# Fitting a minibinder to a DUF3788 protein

A surface that mixes charged and nonpolar groups poses a chemical problem: a binder must displace water from it while compensating the polar groups it buries. The target here, a DUF3788 domain-containing protein from Erysipelotrichaceae, presented such a surface to a helical minibinder of 94 residues.

Target sequence: MDRQNRNECPTLEAFGRWINNPVFQTFCGELAKTYGCKESMRYSACSWEPGWNLKFIRAGKTLCTVYPRNGYFTVLAVIGKKEKERVERLLPNMTPRIQTLYTQTREGNGQRWLMVDIESRDAVYEDVMRLIHIRNTKKMKPESGKK

Starting binder: SRRIRALRNLLRAIRILMRMLRRFGLRRLYRRARRLYRRVQRRLREARALVAAGLEPPEDDEDEEAFIEIMEEVGPRFQIQFVAEAEADERRNQ

Co-folded model of the target and the binder:
């Protein structure tokens, strides 16, 4: 795969081989099974590191974006205004790595653009899946809930 | 009004995005951001008219989602730079 060749869109298979980590195939399968989302290859020309990236789309909305790396991948998880409260409520129960990343990622226009490197199916992986779940769901009314 | 503040903030964010897209020569994304800018301007005028008439503007996340979609088509380094420029712009406007 030549990631920087705008004229040659990689297949999902070629994209996965370039990453060379079976966790990527697990991640794709889990999103497809859970959300029925579609994979969409998109070329980014605006980065000083231009290249093909993979979007996971459900009902016209991007759940996350994958940036391919050598031996791992980076997941962009967007935390917008409607996700912020739900994410912050769960944050104390997330890994220290995600807690640190959240506080170190500064807001722009009320949004955080969390870039999470995934190397294995571990607690960080599961936290990313929780962030994607929040991104997929609509903002909910506060509940009189029990702990 | 929270709706009016949200729309004004979004217009500021889109202006920063358009400036950066122009700087990097990303003409298709620039045109897309400009169309979004015009749409949000129109919605801000409509929201102001409703508030002036004593009515509550409807909540809508469609414009923020469209902004996020454009940002997702740029790379991670562009996104980091956008946040830095948005923070600098906020300081300049205080």
């Amino acid at each position: 795969m030549d990631r920087q060749n705008r004229n040659e869109c990689p297949t999902l298979e070629a994209f996965g081989r370039w990453i060379n980590n079976p966790v990527f195939q697990t991640f794709c399968g889990e999103l497809a099974k859970t959300y029925g989302c579609k994979e969409s290859m998109r070329y980014s020309a605006c980065s000083w590191e231009p290249g093909w990236n993979l979007k996971f789309i459900r009902a016209g909305k991007t759940l996350c974006t994958v940036y391919p790396r050598n031996g791992y991948f980076t997941v962009l998880a967007v935390i917008g205004k409607k996700e912020k409260e739900r994410v912050e409520r769960l944050l104390p129960n997330m890994t220290p790595r995600i807690q640190t990343l959240y506080t170190q990622t500064r807001e722009g226009n009320g949004q955080r653009w969390l870039m999470v490197d995934i190397e294995s199916r571990d607690a960080v992986y599961e936290d990313v899946m929780r962030l994607i779940h929040i991104r997929n769901t609509k903002k909910m009314k506060p509940e009189s809930g029990k702990k | 009004s929270r709706r009016i503040r949200a729309l004004r903030n979004l217009l500021r964010a889109i202006r920063i995005l358009m400036r950066m897209l122009r700087r990097f020569g990303l003409r298709r994304l620039y045109r897309r951001a400009r169309r979004l800018y015009r749409r949000v301007q129109r919605r801000l005028r409509e929201a102001r008219a409703l508030v002036a008439a004593g009515l509550e503007p409807p909540e809508d996340d469609e414009d923020e989602e469209a902004f996020i979609e454009i940002m997702e088509e740029v790379g991670p380094r562009f996104q980091i730079q956008f946040v830095a420029e948005a923070e600098a712009d906020e300081r300049r406007n205080q």

All structures and outcomes came from computational prediction of the interface, not from measurement. Each round mutated the baseline, meaning the best binder so far.

## The central contacts and their flanks

Round 1 changed Gly75 to Thr, at a loop position that grazed the target's Ser44, Cys46 and Tyr67. With this mutation, the predicted complex stayed about as stable as before. Thr75 and binder Phe78 settled against Cys46, apparently to little benefit, and glycine was kept.

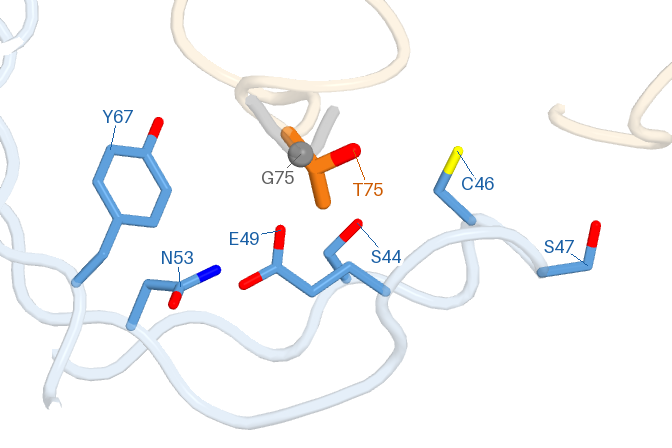
Gly75 to Thr, with the old residue gray, the new one orange, and target residues including Ser44, Cys46 and Tyr67 blue. These views use one predicted model apiece and draw its polar contacts as dashes; the text goes by what most predictions agree on, which may be fewer bonds.

Round 2 combined Met71 to Leu with Arg77 to Gly. The original residues lay against target Trp113 and Trp48, respectively. For this binder, the pair was predicted to be roughly neutral and was set aside. Leucine preserved the Trp113 contact, while glycine only brushed Trp48, suggesting that the arginine's packing was dispensable.

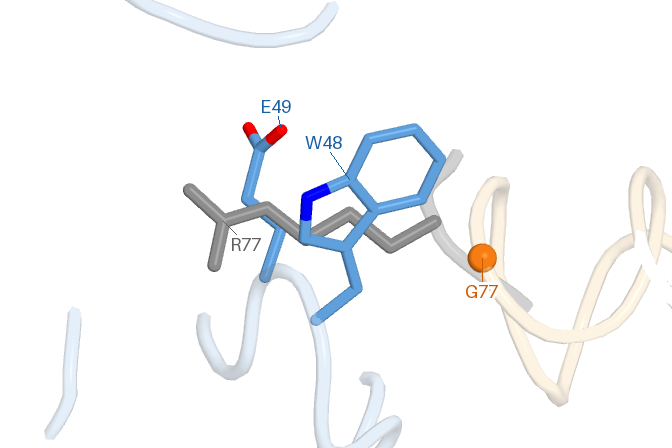
Arg77 to Gly beside target Trp48 and Glu49.

Round 3 changed Ala13 to Arg, where the first helix met target Asn109. According to the model, this likely diminished binding, so alanine stayed. The variant could not be placed reliably, leaving crowding by the longer side chain as only a possible explanation.

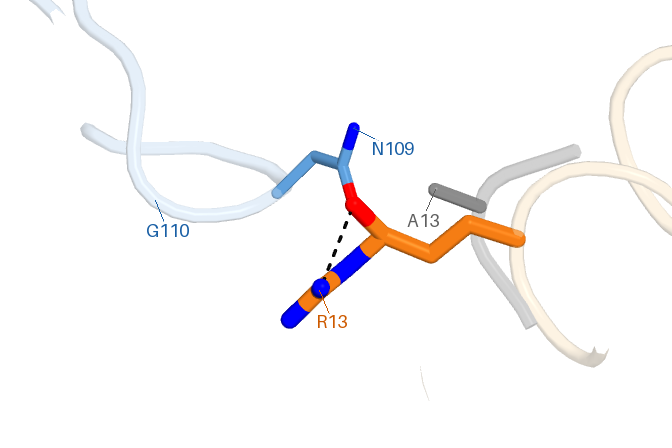
Ala13 to Arg near target Asn109 and Gly110.

Round 4 paired Phe78 to Gly with Val83 to Trp. Phe78 had skimmed target Cys46, and Val83 had rested on Arg106 and Gly108. Relative to the baseline, the modelled association hardly changed, and neither mutation was kept. Trp83 additionally reached target Glu107, and binder Met20 met Trp48, but these contacts brought no evident net advantage.

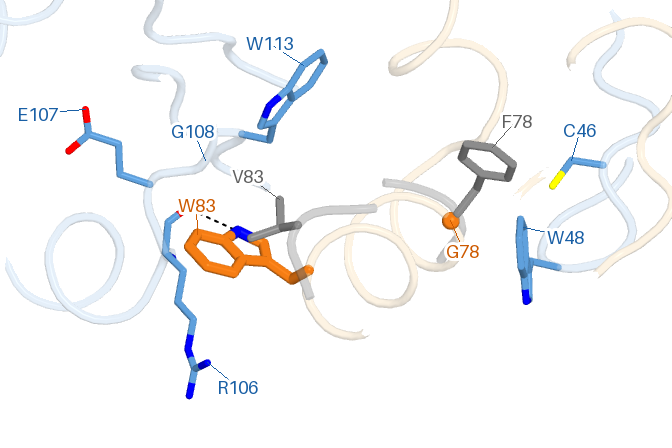
Phe78 to Gly and Val83 to Trp with target Cys46, Trp48, Arg106 and Gly108.

Round 5 changed Arg77 to Val, at the contact with target Trp48. The predicted outcome was essentially unchanged affinity, and the baseline stood. Valine also leaned on the tryptophan ring, so this contact seemed not to require a positive charge.

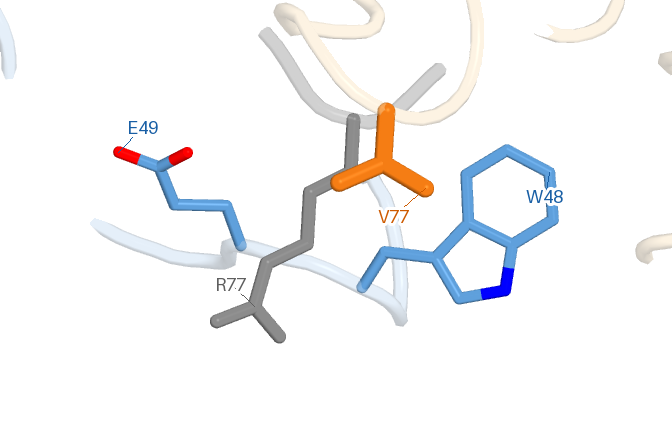
Arg77 to Val beside target Trp48 and Glu49.

Round 6 combined Ala13 to Tyr, next to target Asn109, with Ile68 to Arg, at a position nestled against target Val78, Gln111 and Trp113. The variant was expected to lose affinity and was dropped. No dependable bound arrangement emerged. Crowding at position 13 or burial of charge at 68 could have been responsible.

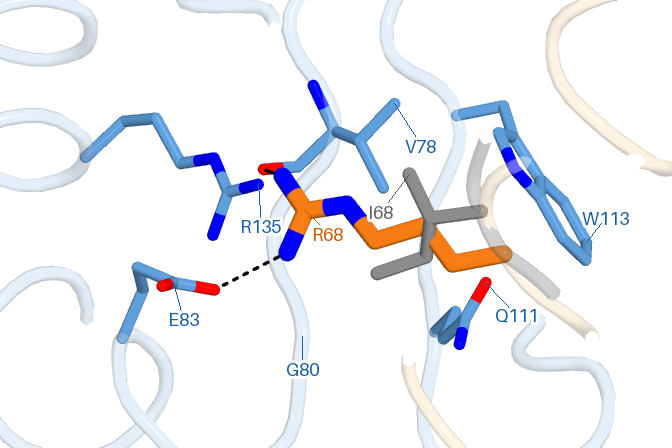
Ile68 to Arg among target Val78, Gln111 and Trp113.

Round 7 joined Arg77 to Gly with Ile80 to Arg. Arg77 had touched target Trp48, whereas Ile80 had no consistent partner. Owing to the pair, the predicted complex strengthened, and this became the baseline.

Gly77 scarcely reached Trp48, and Arg80 made no lasting contact. Elsewhere, binder Glu64 hydrogen-bonded to target Asn109 and binder Phe82 met Trp113, while Val83 left target Gly108. Contacts at the mutated positions did not explain the gain, which may have been indirect.

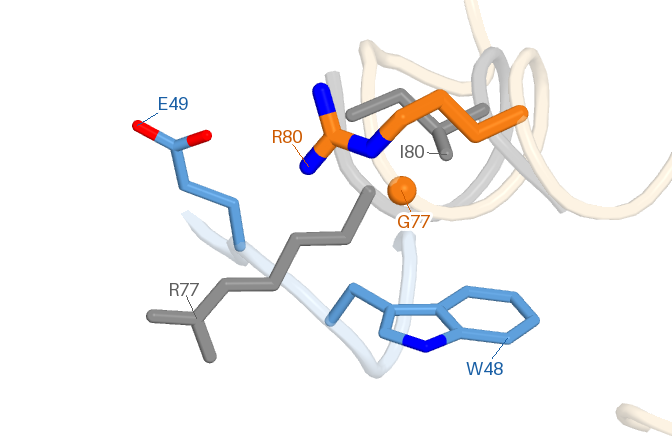
Arg77 to Gly and Ile80 to Arg, shown with target Trp48 and Glu49.

Round 8 changed Glu73 to Ser and Phe78 to Gln. Glu73 had formed a salt bridge with target Arg42 and a backbone hydrogen bond with Ser44, while Phe78 lay on target Trp48. For this binder, the mutations were computed to be about neutral and were not adopted. Serine lost the bridge but held the backbone bond. Glutamine stayed on Trp48 and bonded to target Ser47, perhaps offsetting the loss.

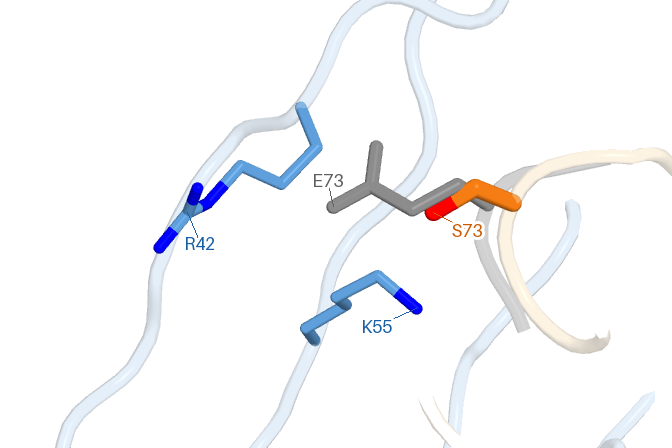
Glu73 to Ser near target Arg42 and Lys55.

Round 9 changed Val83 to Ile, where valine now touched target Arg106, Glu107 and Trp113. The model indicated that binding likely diminished, and valine was retained. Isoleucine traded Trp113 for Gly108, and the contacts recently gained by binder Glu64 and Phe82 disappeared. Bulk alone was a poor explanation, since tryptophan had been tolerated in round 4, albeit in a different background.

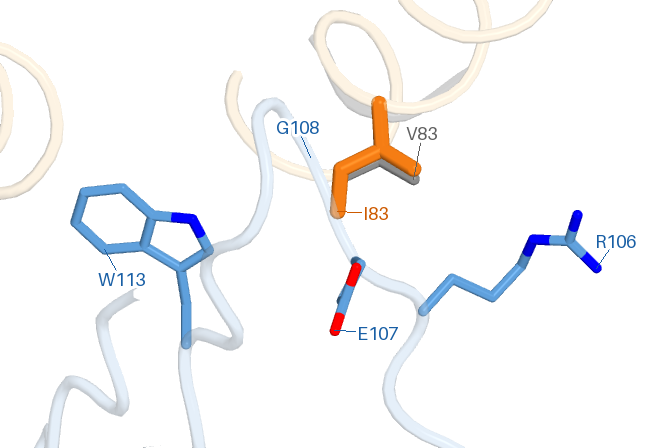
Val83 to Ile among target Arg106, Glu107, Gly108 and Trp113.

## The strand surface around target Thr62

Round 10 changed Glu72 to Ile. The glutamate had lain against target Thr62 and Val78, with a hydrogen bond to Thr62 and a backbone bond to Lys55. Relative to the baseline, the mutation greatly strengthened the predicted association and was carried forward.

Isoleucine fitted against target Thr62, Leu76 and Val78, while binder Glu69 took up hydrogen bonding to Thr62. Stripping water from a carboxylate is costly, so a branched hydrocarbon probably suited this largely nonpolar patch better.

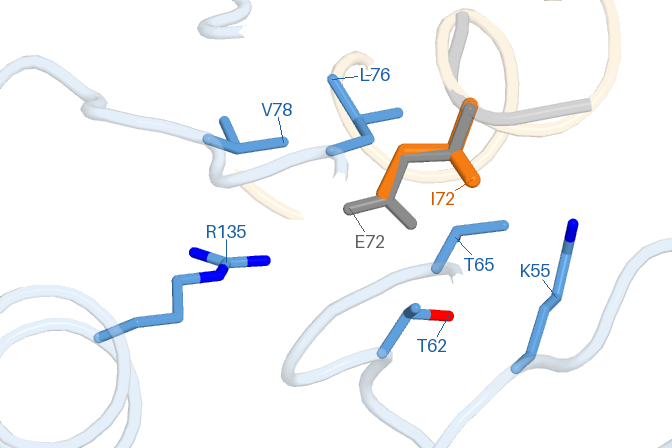
Glu72 to Ile among target Lys55, Thr62, Leu76 and Val78.

Round 11 paired Ala13 to Glu with Glu69 to Gly. Alanine had touched target Asn109, and Glu69 had bonded to both the backbone and side chain of target Thr62. The predicted outcome was a large loss of affinity, and the baseline stood. Without a trustworthy bound structure, the cause remained uncertain: lost hydrogen bonds, a helix loosened by glycine, and a larger residue at 13 were all plausible.

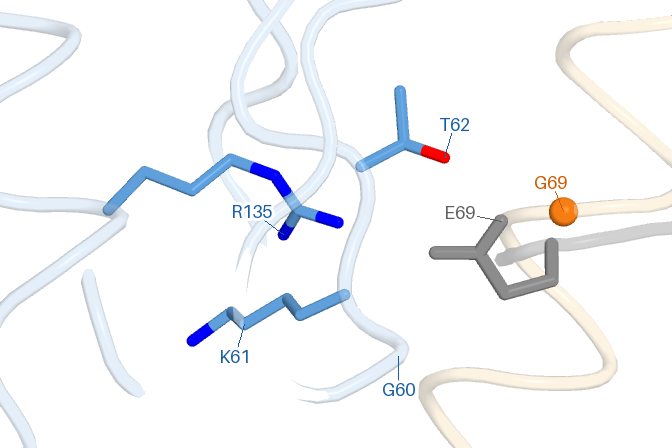
Glu69 to Gly near target Lys61, Thr62 and Arg135.

## The target's Gly108 loop and nearby strands

Round 12 combined Phe67 to Glu with Gln79 to Tyr. Phe67 had rested on target Asn109 and Gln111, and Gln79 on Trp113. The variant was expected to gain affinity and became the baseline.

Glu67 hydrogen-bonded to Asn109, which lost its contacts with binder Ala13 and Glu64. Tyr79 lay against target Gly108 and Trp113 and bonded to the backbones of Gly108 and Gln111. A ring tipped with a hydroxyl plausibly suited this mix of flat surface and polar backbone, although neither mutation was tested alone.

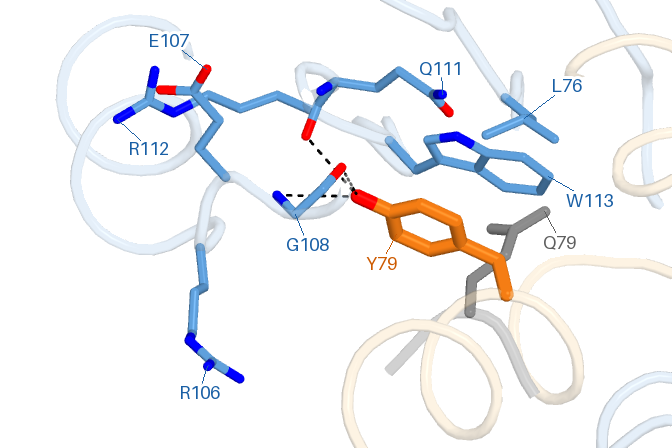
Gln79 to Tyr among target Gly108, Gln111 and Trp113.

Round 13 changed Glu69 to Tyr and Phe82 to Trp. Besides bonding to target Thr62, Glu69 now touched Lys61 and formed a salt bridge with Arg135. Binder Phe82 lay on Asn109. Owing to these mutations, the modelled complex weakened sharply, and both were discarded. Trp82 kept its partner, but Tyr69 only grazed Thr62, and binder Pro76 lost target Glu49 and Tyr67. Loss of the glutamate's polar network seemed the likelier cause, though it was not isolated.

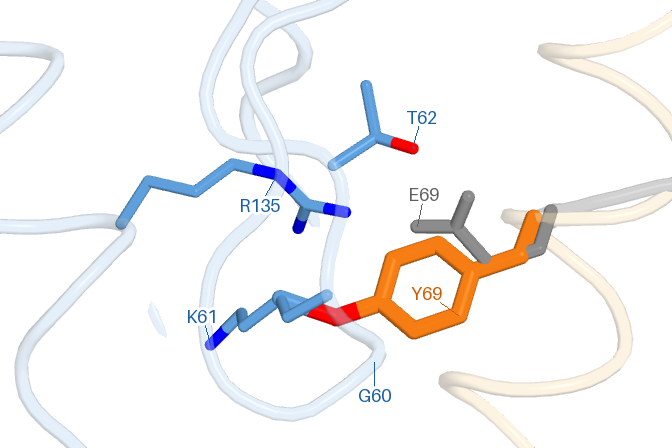
Glu69 to Tyr near target Lys61, Thr62 and Arg135.

Round 14 paired Glu73 to Asp with Tyr79 to Met. Glu73 had bridged to target Arg42, while Tyr79 had engaged Gly108, Gln111 and Trp113. For this binder, the pair was predicted to hinder binding severely and was rejected. Aspartate bridged to both Arg42 and Lys55. Methionine touched Gln111 and Trp113 but lacked tyrosine's hydrogen bonds, a plausible source of the loss.

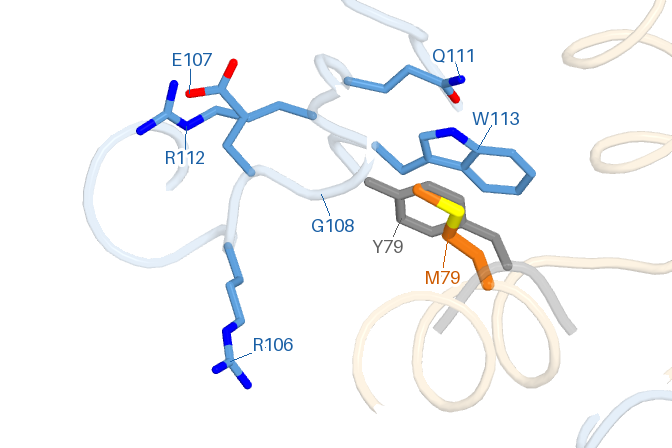
Tyr79 to Met among target Gly108, Gln111 and Trp113.

Round 15 combined Tyr79 to Met, at the same Gly108 contact, with Phe82 to Gln, where the ring had covered target Asn109. Judging from the model, binding likely fell steeply, and the baseline was kept. Methionine again packed without hydrogen bonding, and Gln82 found no stable partner. Two large losses sharing Met79 pointed to the tyrosine's importance, although each involved a second mutation.

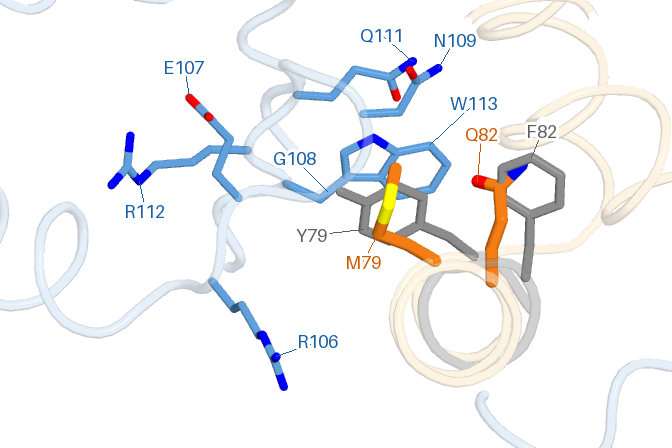
Tyr79 to Met and Phe82 to Gln with target Gly108, Asn109, Gln111 and Trp113.

## The interface as a whole

The best design came from round 12 and carried Phe67 to Glu, Glu72 to Ile, Arg77 to Gly, Gln79 to Tyr and Ile80 to Arg. It was predicted to bind far better than the start, with a confidently modelled interface.

Final binder: SRRIRALRNLLRAIRILMRMLRRFGLRRLYRRARRLYRRVQRRLREARALVAAGLEPPEDDEDEEAEIEIMIEVGPGFYRQFVAEAEADERRNQ

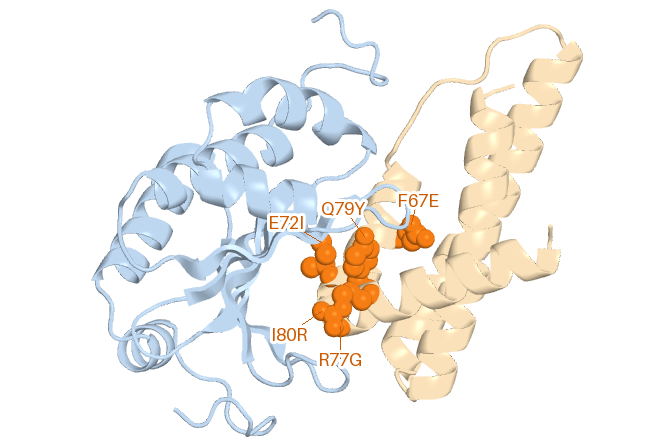
The final complex, with the target pale blue, the binder pale orange, and side chains that differ from the start as orange spheres.

The predictions favored nonpolar packing bordered by well-placed polar groups. The clearest preference was for a hydrophobic side chain, isoleucine, at binder position 72, against target Thr62 and Val78. Paired mutations suggested keeping tyrosine at 79 for the backbone around target Gly108, glutamate at 69 for Thr62 and Arg135, and a nonpolar residue at 68. Binder Met71 and Pro76 added packing on target Trp113, while positions 75, 77 and 78 tolerated the substitutions tried.

The predictions argued against arginine at 13 and isoleucine at 83 and, less directly, against other large residues at 13 or a positive charge at 68. Above all, they favored keeping a carboxylate off the nonpolar patch facing position 72 while preserving the hydrogen bonds from 69 and 79.